# Designing a minibinder against a Streptomycetaceae permease

The target was a permease from Streptomycetaceae.

Target sequence: MTAYAVPRTVPLMTSPHGDSPPHEPADVVVRCRDNPSVGVRFRDRFRDDQDSARYTVEAWAPGLTARVDEVVAWFTDPDLAPFLESLAADYRGWRGERRWRTDNRDLAVSAVFRSGGHVGLTWTLRPWRNAAGGWGASVTTWLEAGEQMSALAAGIRHFLTASPGCRG

Starting binder: MLKELTLEEILNYVSEEELEEIEKEAEKEAKKEKNKLNKYGKVTVYVKFKGRIFAIRFKPAKNGLKISKYGILQ

Modelled complex:
């Protein structure tokens, strides 16, 4: 099993550049405000190439766990971070449903605003399109508009786009 | 010339059901191009459907291929 050693530790990087791999971004965990047994985790982000990254999304609720691997985030296209940032900016609310999904449709988010400053994010996970007898799973996490939504958007932005050691 | 499309833009030309058929055909063809996938890390496949030629670029993933871009020849 030789291939996995390189991705986990990257010991085959040139020795003069450093002794450890670049810092991986921390997981982002979203929990439903009044029910922490419902949530979503973003984890295992890695850079695909100069234009994209990939990551894993897990969702859980009583009686449900679901996971999709290698969800693609394109750095040059509208993506999840700008979508969440737009929701956070609209802290006074909106009518109806706002939606976002990946090109492979393995991850989607639907957002509604409730009076009293509550944002319901419904996260839908679905395997890639050719799975015979495929599945879909959805969980809804309720967050407070304003600070909690802003923190989520910032966390997702850092998770998807952070570069190790890049400060300018 | 090839015009790049987002998912929502290609859905202006075909239904979701039709796109799924195009993607299935394209993925089947992409899997035949193992040398290109290994050498370049991607492959673009063209599918003719209802008088139009669609393009789909694939990249390798752990459990198969992932779509990286749509396009149409105009």
């Amino acid at each position: 099993m030789t291939a996995y050693a390189v991705p986990r530790t990257v010991p085959l990087m040139t020795s003069p550049h450093g002794d450890s791999p670049p810092h991986e971004p921390a997981d982002v965990v979203v929990r439903c405000r009044d029910n922490p047994s419902v949530g979503v985790r973003f984890r295992d982000r890695f850079r695909d190439d100069q234009d994209s990254a990939r990551y894993t999304v897990e969702a859980w609720a009583p009686g449900l766990t679901a996971r999709v691997d290698e969800v693609v985030a394109w750095f040059t296209d509208p993506d999840l971070a700008p979508f969440l940032e737009s929701l956070a900016a609209d802290y006074r609310g909106w009518r109806g449903e706002r939606r976002w999904r990946t090109d492979n449709r393995d991850l989607a988010v639907s957002a509604v605003f409730r009076s009293g400053g509550h944002v319901g994010l419904t996260w839908t996970l679905r395997p890639w399109r050719n799975a015979a007898g495929g599945w879909g799973a959805s969980v809804t996490t309720w967050l407070e508009a304003g600070e909690q939504m802003s923190a989520l958007a910032a966390g997702i932005r850092h998770f998807l786009t952070a570069s190790p050691g890049c400060r300018g | 010339m090839l015009k790049e499309l987002t998912l929502e833009e290609i859905l202006n030309y075909v239904s979701e059901e039709e796109l799924e058929e195009i993607e299935k055909e394209a993925e089947k063809e992409a899997k035949k191009e193992k040398n290109k996938l290994n050498k370049y890390g991607k492959v673009t496949v063209y599918v003719k459907f209802k008088g139009r030629i669609f393009a789909i670029r694939f990249k390798p993933a752990k459990n198969g291929l992932k779509i990286s871009k749509y396009g149409i020849l105009q």

Nothing was tested at the bench, so every structure and every effect on binding described here is a model's prediction.

## The second helix and the loop

The first variant, E16→D with E23→Q, was strongly disfavored by the calculation. Both residues sat in the binder's second helix, where E16 had formed a salt bridge with target R101, and E23 with target R105 and R129. The variant could not be placed reliably on the target. Shortening one acid and neutralizing the other may have loosened the hold on these arginines.

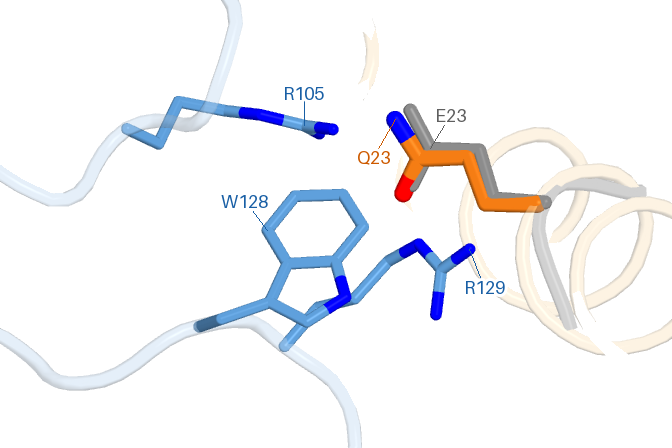
E23→Q near target R105, W128 and R129, with the variant laid onto the earlier pose (old side chain gray, new orange, target residues blue). These views use one predicted model apiece and draw its polar contacts as dashes; the description keeps to bonds found in a majority of the models.

Pairing E16→D with K62→I was predicted to diminish binding sharply. K62, in a binder loop, had rested against target E70 and made a backbone hydrogen bond to it. Again no dependable pose emerged. Isoleucine may be a poor neighbor for that acid, but the shared E16→D could also have been responsible.

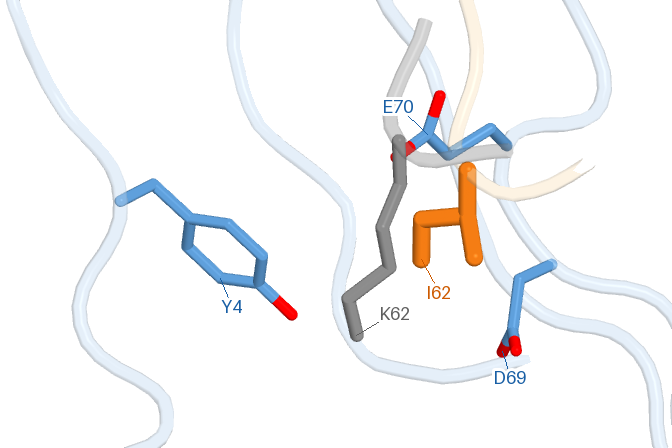
K62→I beside target Y4, D69 and E70.

With A61→T and S68→A, the modelled interface improved. In the loop, alanine had only grazed target R54 and E70, whereas the larger threonine settled against E70. In the fourth strand, A68 kept only a light touch on target W74, where serine had packed. The binder shifted, adding a hydrogen bond from its K59 to target S52 and contact between its K62 and target D69. Either replacement could have driven the gain, and both were carried forward in the best design so far.

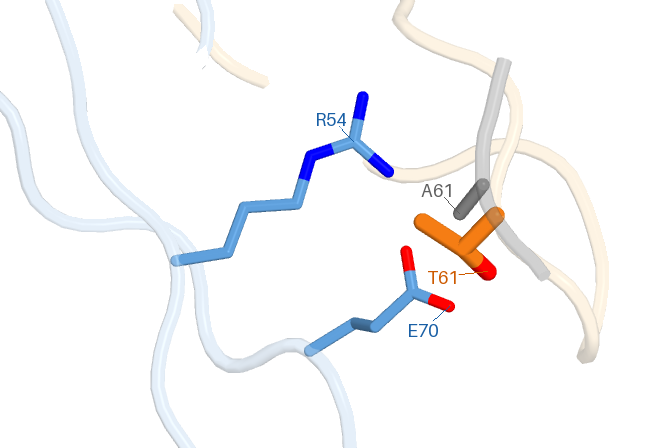
A61→T with target R54 and E70.

## Around the fourth strand

E27→P with Y70→R was expected to reduce affinity. Binder Y70 had lain against target D103 and hydrogen-bonded to its backbone and to target R105. Arginine gained a salt bridge with D103 but put a positive charge beside R105, a likely repulsion. Proline, which tends to disrupt helices, gave up E27's salt bridge with target R129 and hydrogen bond to target N130.

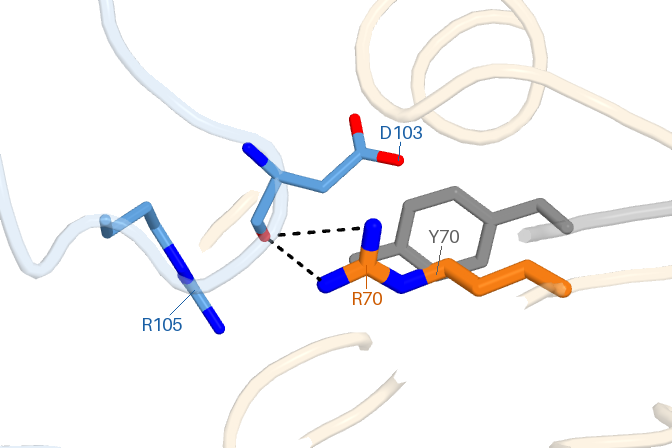
Y70→R with target D103 and R105.

The variant carrying R57→Q and A68→S was predicted to bind more weakly. Restoring serine brought back packing on target W74 and added a backbone hydrogen bond to it. In the third strand, however, neutral glutamine lost R57's salt bridge with target D51, which may have outweighed those gains.

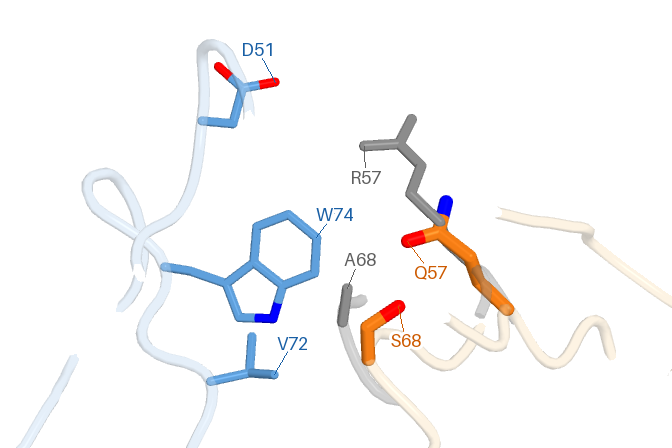
A68→S and R57→Q with target D51, V72 and W74.

The calculation disfavored L5→R with K66→I. Binder L5 had hardly reached the target, and arginine found no lasting partner. K66, in the fourth strand, had hydrogen-bonded to the backbone of target D69 and E70 and formed a salt bridge with target D106. In a shifted pose, isoleucine packed against target R54 and W128 but made none of those polar contacts, suggesting that the lysine's charged tip mattered.

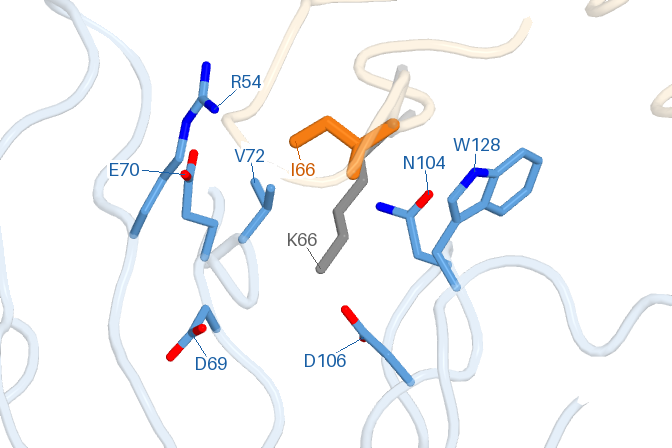
K66→I among target R54, D69, E70, V72, N104, D106 and W128.

E4→V with K62→R left predicted affinity essentially unchanged. Position 4, in the binder's first strand, went from marginal contact to nothing steady. Arginine preserved K62's salt bridge with target D69 and added another with target E70, yet the pair brought no net benefit and was not kept.

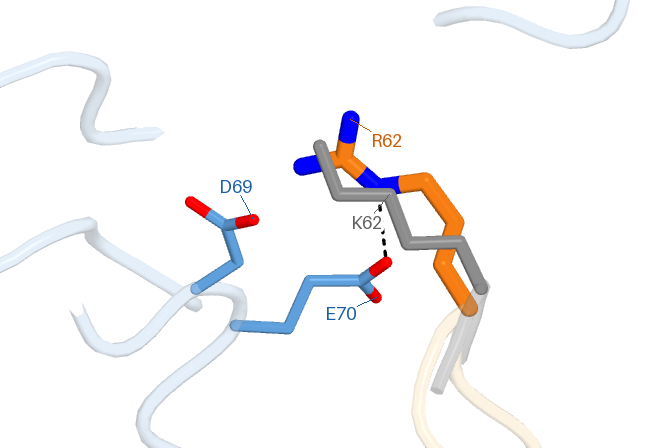
K62→R with target D69 and E70.

After K66→S and K69→I, the modelled interface deteriorated severely. No reliable pose remained. Serine was probably too short to reach K66's partners, including target D106, and could not supply its charge. Binder K69 had lain against target W74, so its replacement may have contributed too.

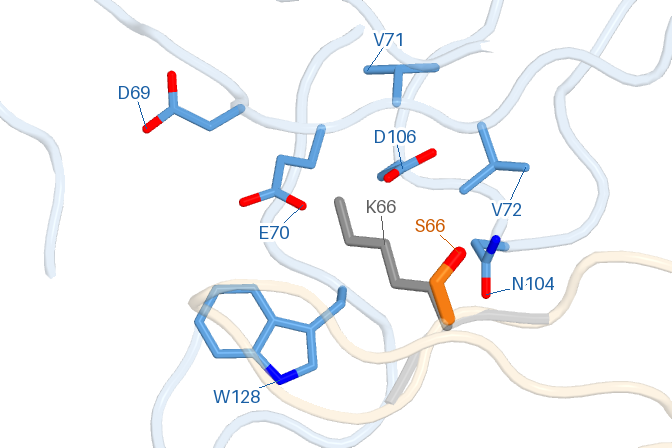
K66→S near target D69, E70, V71, V72, N104, D106 and W128, with the variant laid onto the earlier pose.

L7→K with Y70→R was predicted to bind far more weakly. L7, in the binder's first helix, had nestled against target R101, D103 and R105. The variant had no trustworthy placement, plausibly because both replacements brought positive charge toward a patch already rich in arginine.

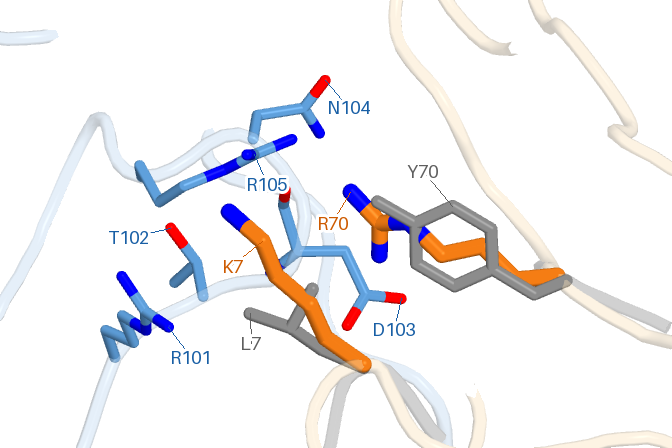
L7→K and Y70→R near target R101, T102, D103, N104 and R105, with the variant laid onto the earlier pose.

## The helices and the target's arginines

E4→D with E20→D was expected to enhance affinity. Binder D4 made no steady contact. In the second helix, E20 had also lacked a partner, but the shorter aspartate formed a salt bridge with target R105. The pose shifted, so that binder E16 also reached R105 and binder E23 hydrogen-bonded to target N130. A better fit of acids around the arginine may explain the gain. This became the best design so far.

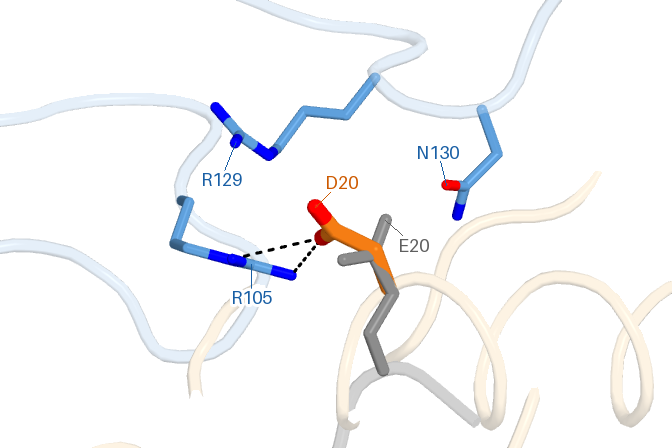
E20→D with target R105, R129 and N130.

L7→M with K24→R was predicted to diminish binding greatly. Methionine retained leucine's packing on target R101, D103 and R105 and its backbone hydrogen bond to D103. Arginine, in the second helix, touched target N130 just as lysine had. The contacts did not explain the loss.

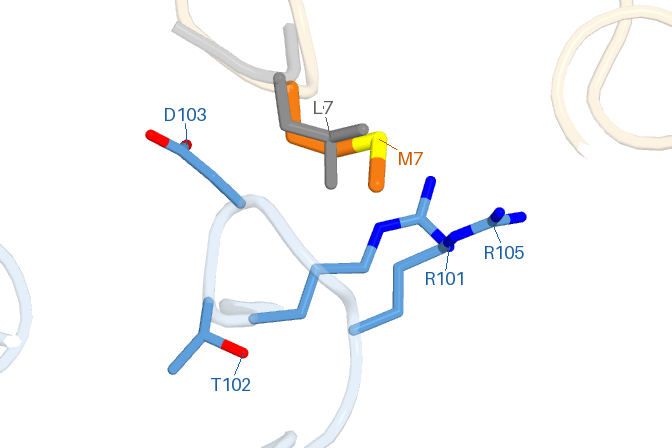
L7→M with target R101, T102, D103 and R105.

## The third and fourth strands and their neighbors

The calculation favored P60→L with L65→I. Neither residue changed its own contacts: binder position 60 kept its backbone hydrogen bond to target R54, and position 65 still only brushed target W128. Elsewhere, binder K59 came to lie against R54, despite their like charges, and binder E27 against W128, while the salt bridges from binder E16 and D20 to target R105 disappeared. The benefit may have been indirect, since leucine and isoleucine both suit strands and proline generally does not. Both replacements joined the best design so far.

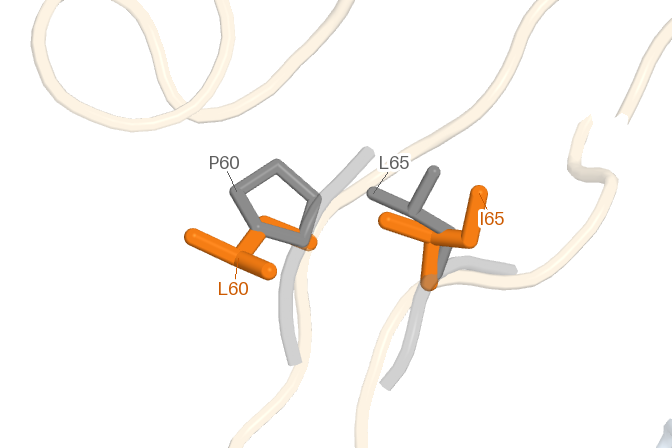
P60→L and L65→I, with no target residue close enough to be drawn.

With E8→M and K66→R, the modelled interface deteriorated. Methionine, in the first helix, lost E8's salt bridge with target R101. Arginine kept the salt bridge with target D106 but, in a shifted pose, lost K66's hydrogen bonds to the target backbone and its packing on target W128. Positive charge alone may not have been enough at position 66.

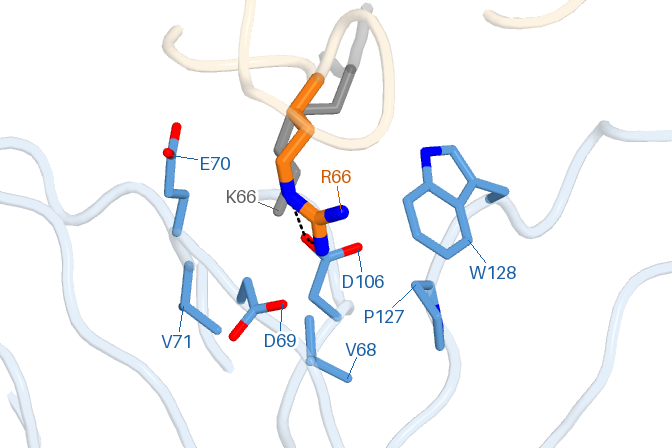
K66→R among target V68, D69, E70, V71, D106, P127 and W128.

L60→Y with Y70→R was expected to reduce affinity substantially. Tyrosine at binder position 60 lost the backbone hydrogen bond to target R54. R70 again paired with target D103 while sitting close to the positive target R105. The binder moved, and its L7 lost hold of D103. Like-charge repulsion was a plausible contributor, though Y70→R had only been tried in company.

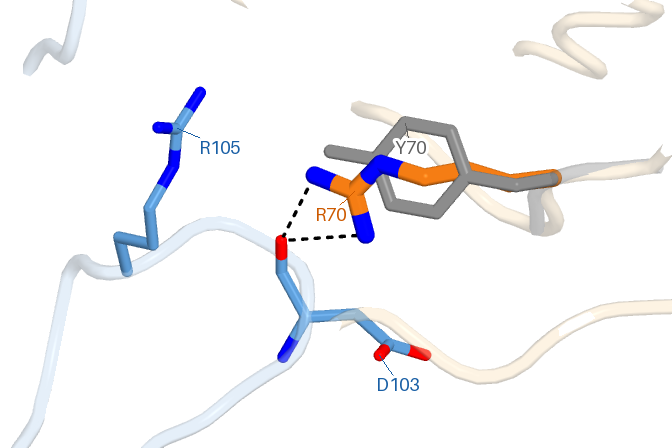
Y70→R with target D103 and R105, the old binder laid onto the new pose.

E8→S with T61→V was predicted to bind more weakly. Valine kept threonine's contact with target E70 and also reached target W128, although binder E27 no longer packed there. Serine, like methionine before it, could not pair with target R101, which suggested that the acid at binder position 8 was valuable.

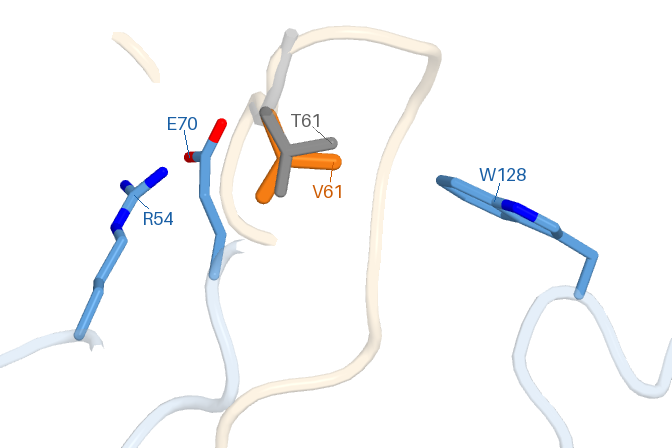
T61→V with target R54, E70 and W128.

E16→D with E27→L made little difference to predicted binding. Leucine preserved E27's packing on target W128 and N130 without the hydrogen bond to N130. Binder E16 by now scarcely reached target R101, which may be why shortening it was tolerated here. Neither replacement was kept.

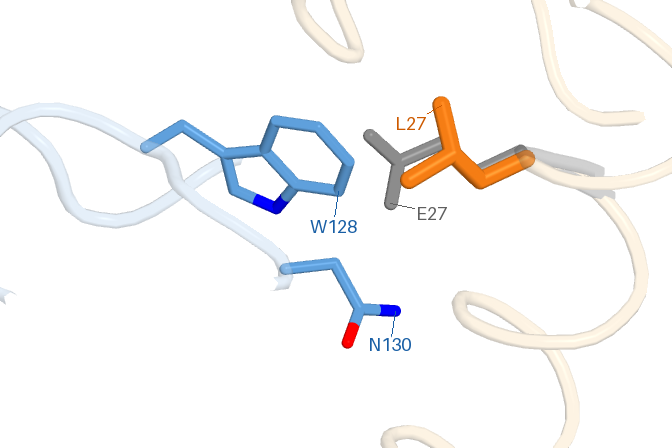
E27→L with target W128 and N130.

## What this target wants

The best design overall carried E4→D, E20→D, P60→L, A61→T, L65→I and S68→A. It had a confidently modelled interface and was predicted to bind far more tightly than the start.

Final binder: MLKDLTLEEILNYVSEEELDEIEKEAEKEAKKEKNKLNKYGKVTVYVKFKGRIFAIRFKLTKNGIKIAKYGILQ

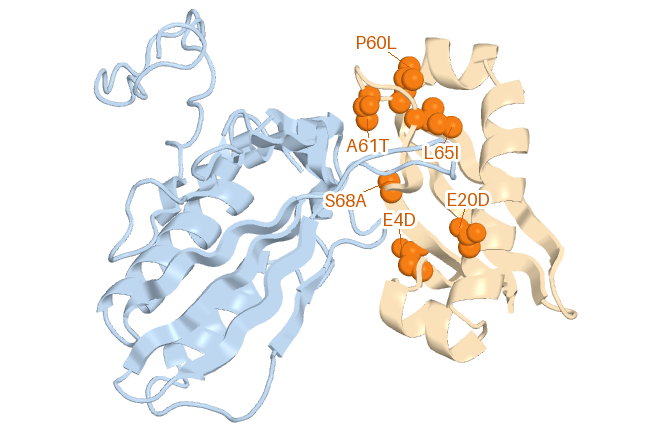
The whole final complex, with the target pale blue, the binder pale orange and side chains that differ from the start as orange spheres.

Because replacements came in pairs, advice on single positions remains an inference. Against the target's R101, D103 and R105 patch, the predictions favored binder L7 and Y70, uncharged residues that packed there, supported by the acids E8 and E23 pairing with R101 and R105.

Opposite the target's other acids, they favored retaining the binder's lysines: K59 at target D48 and D49, K62 at target D69, K66 at target D106 and K69 at target D77. Arginine appeared acceptable at position 62. Binder F58, I67 and E27 packed on target W128, where leucine could apparently stand in for E27, and the small binder A68 lay against target V72 and W74. The favored design also had threonine at 61, against target E70, and strand-compatible hydrophobic residues at 60 and 65.

The predictions argued against placing positive charge at binder positions 7 or 70, removing the acid at 8, or replacing K66. Even conservative replacements called for caution, and an added salt bridge did not by itself mean tighter predicted binding.